# A nanobody against a WW domain-containing protein

The target is a WW domain-containing protein from the Bacteroidota/Chlorobiota group: MKKILHLLAILAFCSSYSQDWKMLFESEMGTYYYKPNTDETAWVKIVSNKTEYYPSKTSTQTKTVDGHKTILWKFNCRSRKLGIIKSTTYSKNGKVLESFSENEILVEMDYVNPDSIGEELLNYFCTSE

The starting nanobody, numbered sequentially rather than by an antibody scheme, is: QVQLQESGGGLVQPGGSLRLSCTASESISSFRYMGWYRQISGKERELVARIRSRTGSTDYSDSVKGRFTITRDNTKNTVYLQMNSLKRGDTAVYYCNAEKMKDFSYEKIWGQGTQVTVSS

Co-folded model of the target and the binder:
Amino acid sequence: MKKILHLLAILAFCSSYSQDWKMLFESEMGTYYYKPNTDETAWVKIVSNKTEYYPSKTSTQTKTVDGHKTILWKFNCRSRKLGIIKSTTYSKNGKVLESFSENEILVEMDYVNPDSIGEELLNYFCTSE
Amino acid sequence: QVQLQESGGGLVQPGGSLRLSCTASESISSFRYMGWYRQISGKERELVARIRSRTGSTDYSDSVKGRFTITRDNTKNTVYLQMNSLKRGDTAVYYCNAEKMKDFSYEKIWGQGTQVTVSS
């Protein structure tokens, strides 16, 4: 009984790591999904019919599409900071519209604002331990 | 809502100098990058110089290396572009640019631009 329950918990955890996005919440910005990564990083996917992206490095304005973003967050629970390691924007059909990544060591970390979406994400990242 | 205010553009003869200033409405230490792009008439906007907030490292386009210098003053939330040995090919609208994390990405913030004209 306990060994079977332990095995089922391990299988569920592995499944979350490989394929499954967990829905977190909805906002004006879209529907937020979570996938764990490391002790200090996590994936978030944001699905929206008004997903914004910059079509080039020098674009002055964003374009809007029905699509999604996947973001690899770096987080620090003690200092309550977030930073973006990687971000990719996709069209509805899976075409990459914008992408950037950063060396994890060089990521700019900043404090989350009270009552922001960033604070809600950080609270989730830090309580899922 | 970050605002960028540029100044210092104008008319100058070849070989002359100008200093551009860009002041941000908030602390520039929180930006990922801050710097200058330019748009030469009929061409795409291109990087001129930028500074990375975390490291202080600078990037210059090959066309301006050795002639232009980007610096910053965090106490005034200002970056400067010292432009020396100006050439007619430097004639352009110069735009201040900053990158700051907003929600899910780096937001690109642009100034209104300042005209630099190098002509005899």

All structures and binding effects here are model predictions, and experiments might show something different.

## Charged and polar positions in the three CDRs

The first trial makes the swaps R32S/R52K in the starting design, and predicted affinity falls sharply. In that design, the initial template, R32 of CDR1 forms a salt bridge with the target's E102. R52 of CDR2 bridges to both E102 and E108 and hydrogen-bonds to the backbone of target L106. Serine has no charge, and lysine offers fewer hydrogen-bonding directions than arginine, so either swap could weaken this network. The variant has no reliable binding pose and is set aside.

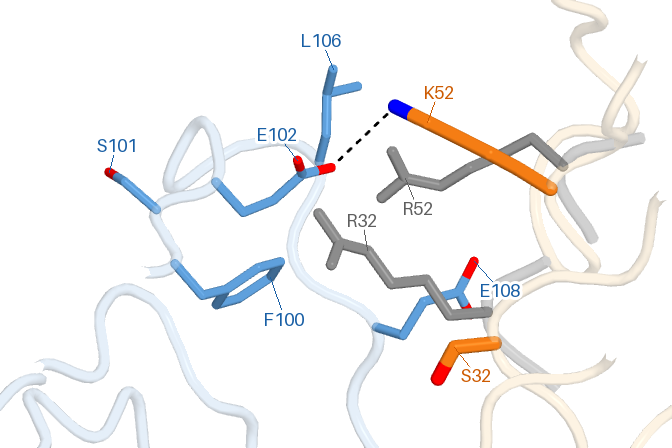
R32S/R52K near target E102, L106 and E108, with old side chains in gray, new ones in orange and target residues in blue. These views use one predicted model apiece and draw its polar contacts as dashes; the text counts only contacts that most of the models share.

D103V/Y106K, both in CDR3, comes out far behind in the prediction. The template's D103 only grazes target W73, while its Y106 rests against target F100. Trading that aromatic ring for a charged, flexible chain plausibly costs a useful contact, though the valine may also contribute. The model cannot place this variant with confidence.

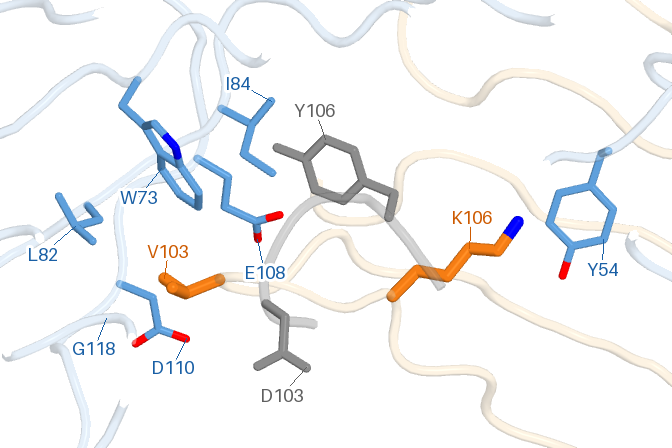
D103V/Y106K with target Y54, W73, I84 and G118.

With R52G/S105T, predicted affinity falls and the pose is again uncertain. Glycine removes the whole side chain that tied CDR2 to the target's E102, E108 and L106. The binder's S105 merely brushes target I84 and F100, so position 52 is the likelier source of the loss.

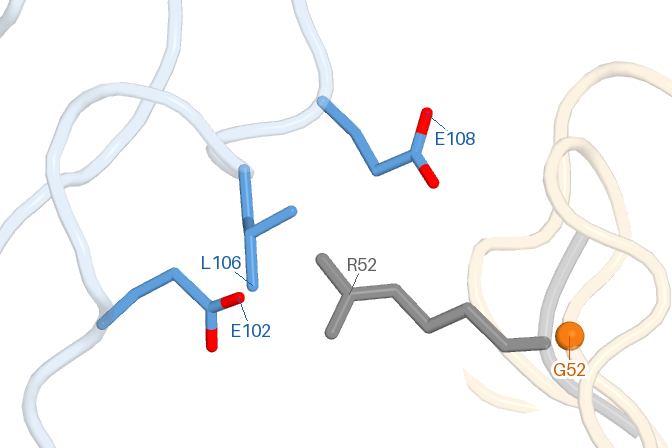
R52G, laid onto the earlier design's pose, beside target E102, L106 and E108.

S53F/E107V leaves predicted affinity about where it was. The binder's S53 had only a glancing contact with target E108, and the phenylalanine finds no stable partner. V107, like the glutamate before it, hardly meets target Y54. Elsewhere, the binder's F104 gains contact with target W73, and its K108 bonds to the backbone of target S56, without net benefit. Hydrophobic side chains seem to add little where they have no surface to cover, and the template is unchanged.

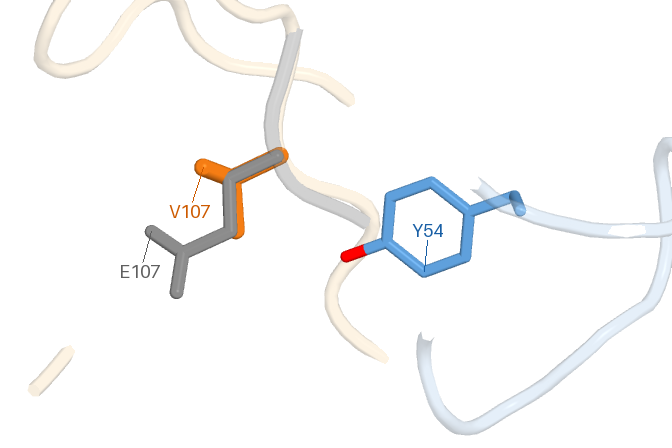
E107V beside target Y54.

The CDR1 pair S30G/R32L comes out behind in the prediction, with no dependable pose. The binder's S30 lies at the margin, just reaching target D110. Leucine at 32 offers a hydrocarbon surface but cannot replace the salt bridge to target E102, which suggests that charge matters here.

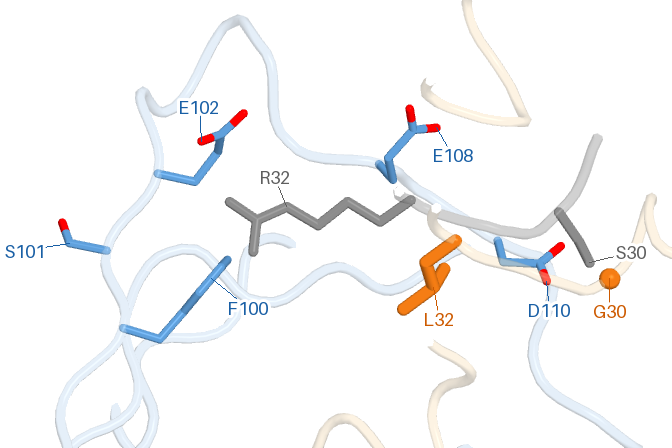
S30G/R32L near target F100, E102, E108 and D110.

Predicted affinity also falls with S30T/S105D. Neither serine makes much contact in the template, and the variant's pose is too uncertain to explain the result. One possibility is that an aspartate, which is costly to strip of water, sits poorly near the target's nonpolar I84 and F100.

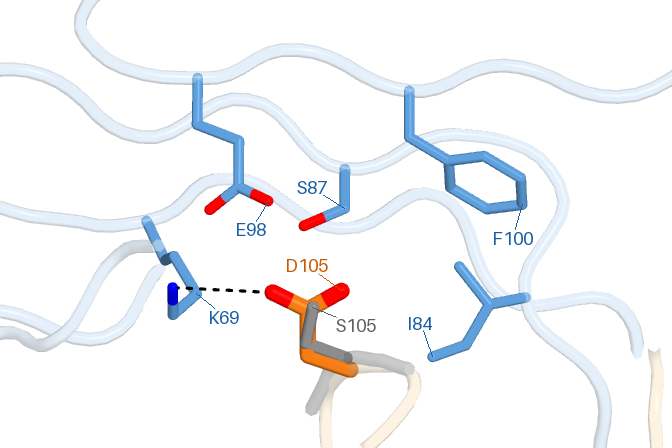
S105D among target K69, I84, E98 and F100.

## CDR3 and the surface from Y54 to L121 of the target

M101R/D103E comes out ahead in the prediction. The binder's M101 lay against target W73, G83 and I84. Arginine keeps the I84 contact with its long stem and adds a salt bridge to target D110 and a hydrogen bond to the backbone of target L82. E103, one carbon longer than the aspartate, reaches the backbone of target I117 and G118. These are helical residues, and exposed amides at the start of a helix are classic partners for a carboxylate. The binder's F104 also picks up target W73. Either swap could account for the gain, and both enter the template.

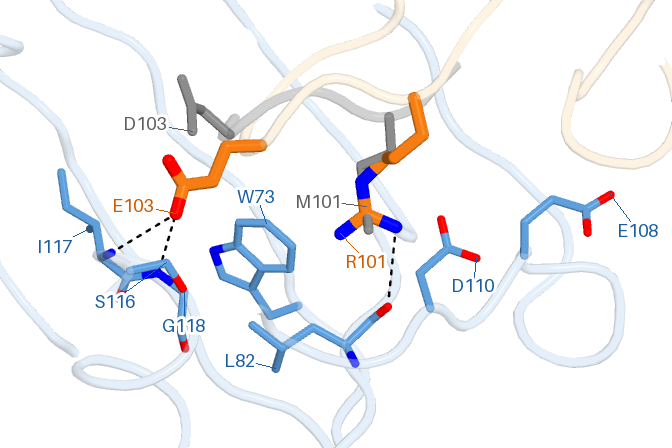
M101R/D103E with target W73, L82, D110, I117 and G118.

On this new template, R101S/S105H brings a large fall in predicted affinity. Serine at 101 loses the links to target D110 and L82 and scarcely reaches I84. H105 skims target Y54, K69, I84 and F100 without settling against any of them. The binder's R52 also loses its bond to the backbone of target L106. Several faint contacts appear to be a poor exchange for a few well-formed ones.

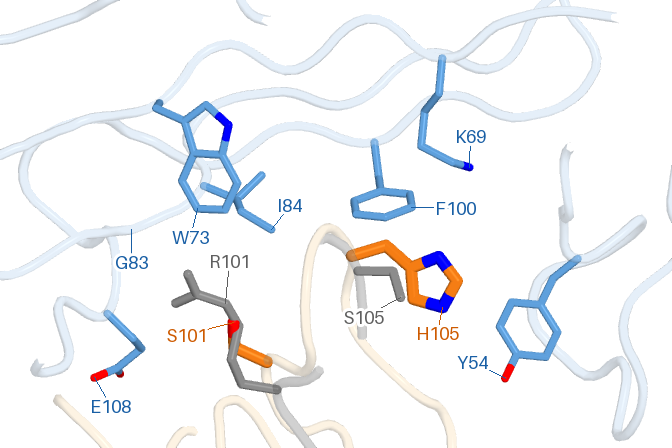
R101S/S105H with target Y54, K69, W73, I84 and F100.

E103L/K108W finishes far behind the template in the prediction and yields no trustworthy pose. Leucine's side chain cannot accept the hydrogen bonds that E103 takes from the target's helix. The binder's K108 lies on target Y54, bonds to it through its own main chain, and also bonds to the backbone of target K57. A bulky tryptophan may crowd that loop.

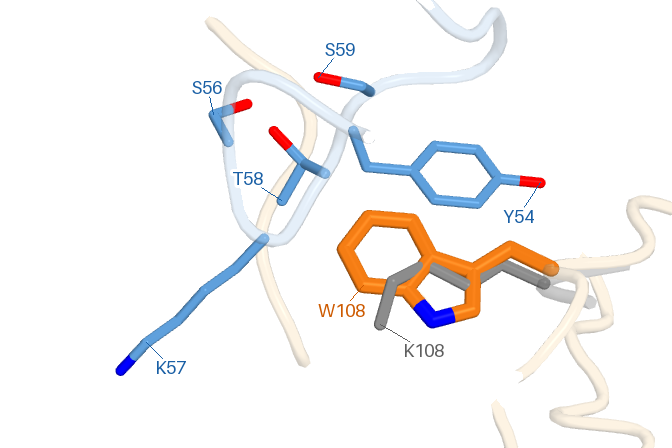
K108W beside target Y54, S56, K57 and T58.

For R101P/K108P, predicted affinity drops steeply, and no convincing pose emerges. Proline at 101 forfeits the salt bridge to target D110. At 108 it alters a main chain that bonds directly to target Y54. Since proline has no amide hydrogen and restricts backbone angles, two of them could well reshape CDR3.

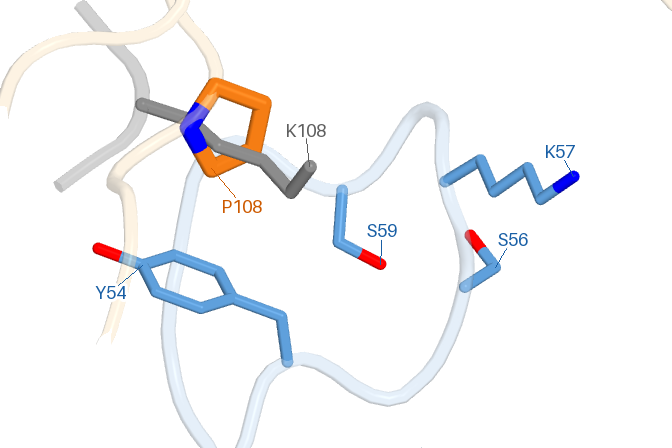
K108P beside target Y54, S56, K57 and S59.

R32Y/E103Q is another large predicted loss with an unresolved pose. Both swaps remove a charge while keeping some ability to hydrogen-bond. Tyrosine cannot form a salt bridge with target E102, and glutamine, despite matching glutamate in size, should be a weaker partner for the backbone of target I117 and G118. Their separate costs are unknown.

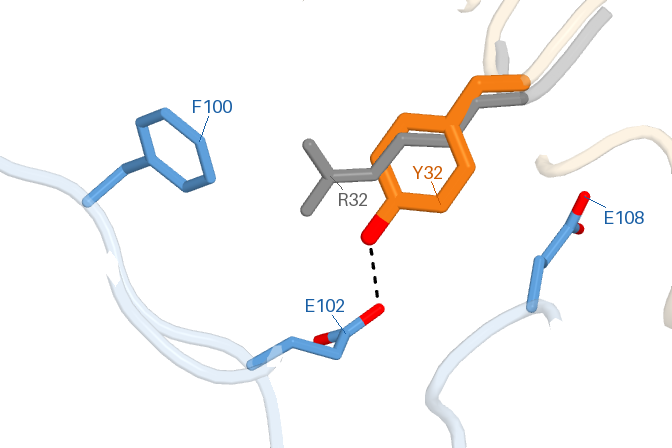
R32Y near target F100, E102 and E108.

Predicted affinity rises with F104M/K108L. The binder's F104 sat in a hydrophobic pocket formed by target Y32, I46, I71, W73, I117 and L121. Methionine keeps all of these except Y32, and its flexible chain may fit more easily. L108 retains the main-chain bond to target Y54 and lies against both Y54 and K57, though it loses the hydrogen bond to the K57 backbone. Removing a positive charge beside a target lysine may help. Nearby, the binder's E103 gains a hydrogen bond to target S116, and its Y106 meets target I84. The pair is carried forward.

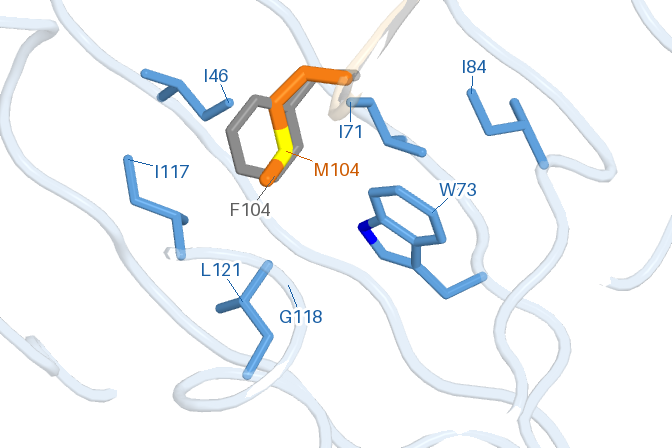
F104M among target I46, I71, W73, I117 and L121.

E103G/M104L comes out well behind in the prediction, a large loss. Glycine gives up every bond to target S116, I117 and G118, leaving only a slight touch on W73. L104 meets just Y32 and W73 in the target's pocket, whereas methionine reached five residues. The branched leucine may fit less well, or the loop may shift once E103 no longer holds it. A new bond from the binder's R54 to the backbone of target V107 does not compensate.

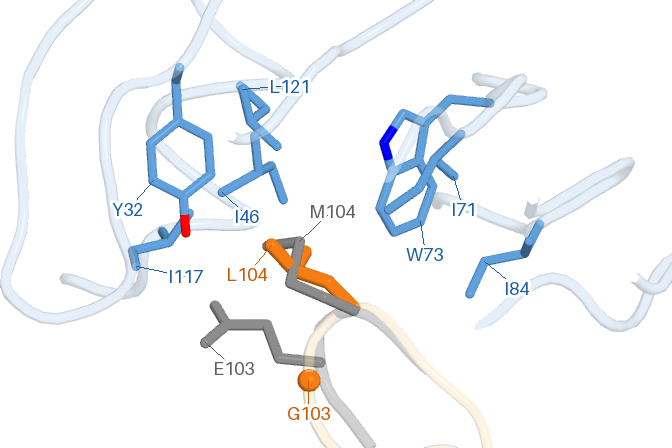
E103G/M104L with target Y32, I46, I71, W73, I117 and L121.

## Around the target's Y54, E102 and E108

R32K/R54S comes out ahead in the prediction. Lysine preserves the salt bridge to target E102, which the serine, leucine and tyrosine tried at 32 cannot make. In CDR2, R54 rested on target E108 without forming a salt bridge, while the small serine keeps that contact and adds a hydrogen bond.

CDR3 adjusts as well. The binder's Y106 leaves target I84 for Y54 and E98, hydrogen-bonding to the latter. Its R101 also loses contact with I84, and its E103 loses the bond to the I117 backbone. The gain may reflect this wider rearrangement as much as either swap, and the variant becomes the template.

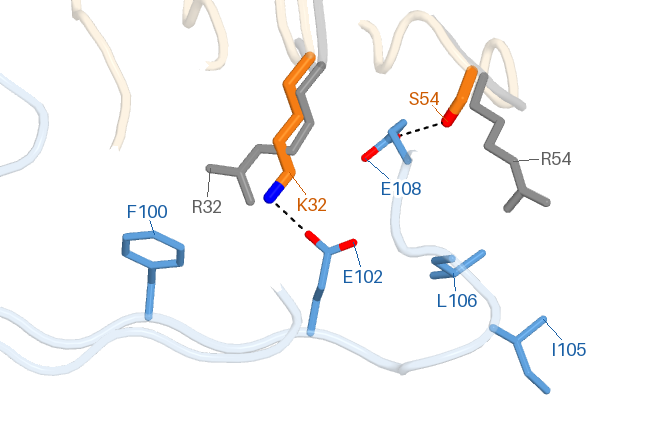
R32K/R54S near target F100, E102, L106 and E108.

Y106R/L108K sends predicted affinity far down and leaves the pose in doubt. The template's Y106 uses its ring against target Y54 and F100 and hydrogen-bonds to E98. Arginine could in principle pair with E98 but lacks the aromatic ring. Lysine at 108 was compatible with binding in earlier modelled templates, so suspicion falls mainly on position 106, where lysine was also part of a large loss.

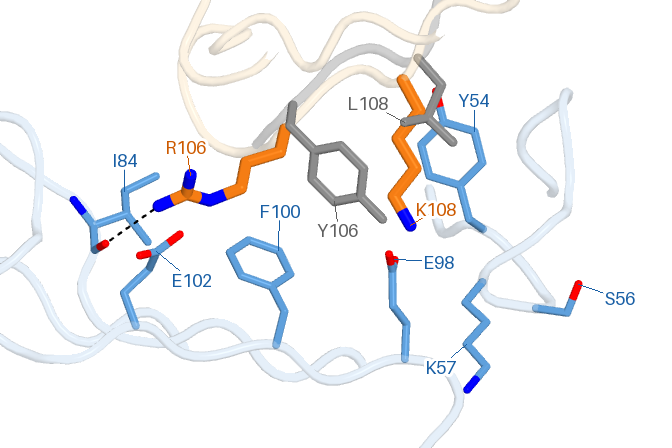
Y106R/L108K with target Y54, K57, E98 and F100.

With S54N/E107G, the design comes out behind in the prediction. N54 still lies against target E108 but hydrogen-bonds to the backbone of target L106 instead, and the binder's R52 loses its salt bridge to E108. That glutamate thus loses two polar partners, a plausible cause. G107 stays as marginal to target Y54 as the glutamate was, though it may loosen CDR3.

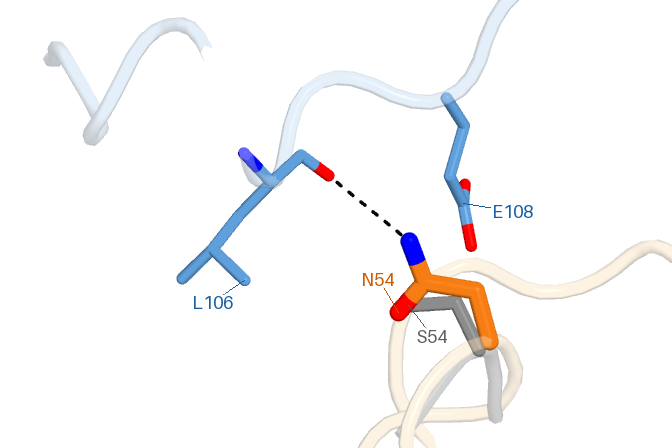
S54N beside target L106 and E108.

Predicted affinity falls a long way with R101L/L108I. Isoleucine at 108 reproduces leucine's contacts with target Y54 and K57. Leucine at 101 lies on target I84 but gives up the D110 salt bridge, making it the likelier cause. The effects also spread: the binder's E103 loses its bond to target S116 and its packing on G118, and its Y106 leaves target Y54. The binder's K32 gains contact with target E108, but its R50 comes close to the like-charged K57 of the target.

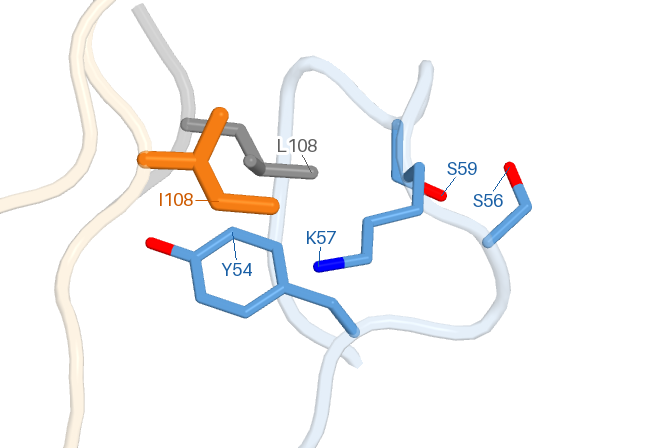
L108I beside target Y54, S56, K57 and S59.

T55Y/E107W trails the template by a wide margin in the prediction. In CDR2, Y55 packs against target L106, which threonine only grazed. W107, for all its size, remains at the fringe of target Y54, and the binder's E103 loses its packing on target G118. These small contact changes do not explain so large a loss.

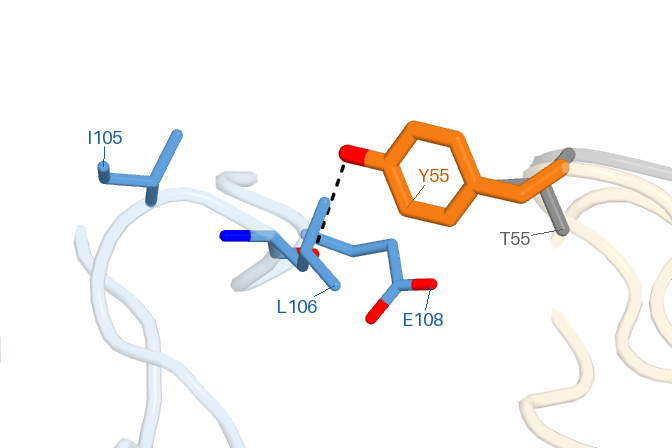
T55Y near target I105, L106 and E108.

## What the target asks of a binder

The best design carries R32K/R54S/M101R/D103E/F104M/K108L. It comes out far ahead of the starting nanobody in the prediction, with a confidently modelled interface.

Its sequence is: QVQLQESGGGLVQPGGSLRLSCTASESISSFKYMGWYRQISGKERELVARIRSSTGSTDYSDSVKGRFTITRDNTKNTVYLQMNSLKRGDTAVYYCNAEKRKEMSYELIWGQGTQVTVSS

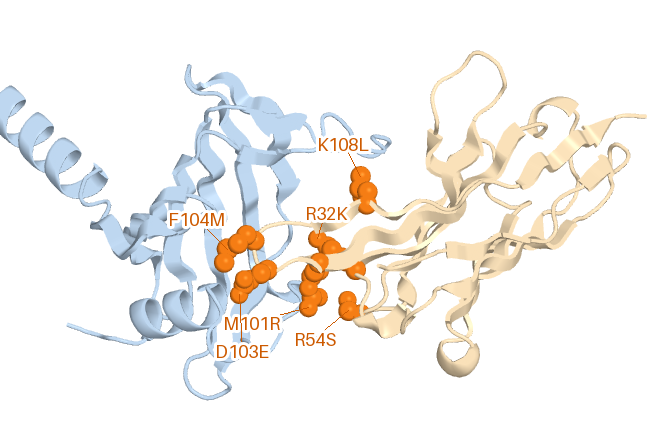
The whole final complex, with the target in pale blue, the binder in pale orange and side chains that differ from the start as orange spheres.

The predictions favor positive charges placed against the target's acidic residues: lysine or arginine at binder position 32 for E102, arginine at 52 for E102 and E108, and arginine at 101 for D110. A small hydrogen-bonding serine at binder position 54 completes the set around E108.

In CDR3, they favor glutamate at 103 for the target's S116 to G118, and methionine at 104 for the pocket lined by W73, I117 and L121. Tyrosine at 106 suits the target's Y54, E98 and F100, while leucine at 108 lies on Y54 and K57 with its main chain free to hydrogen-bond. The binder's E99 pairs with target K57, and framework residues Y37, R45 and W110 cover target T58, although no trial tests these four.

The predictions disfavor removing the charges at binder positions 32, 52, 101 and 103, putting a basic residue at 106, and placing prolines in CDR3. Extra bulk at the marginal positions 53, 55, 105 and 107 brings no predicted gain. Because every trial changes two residues, these preferences are inferences from pairs of swaps and their modelled contacts.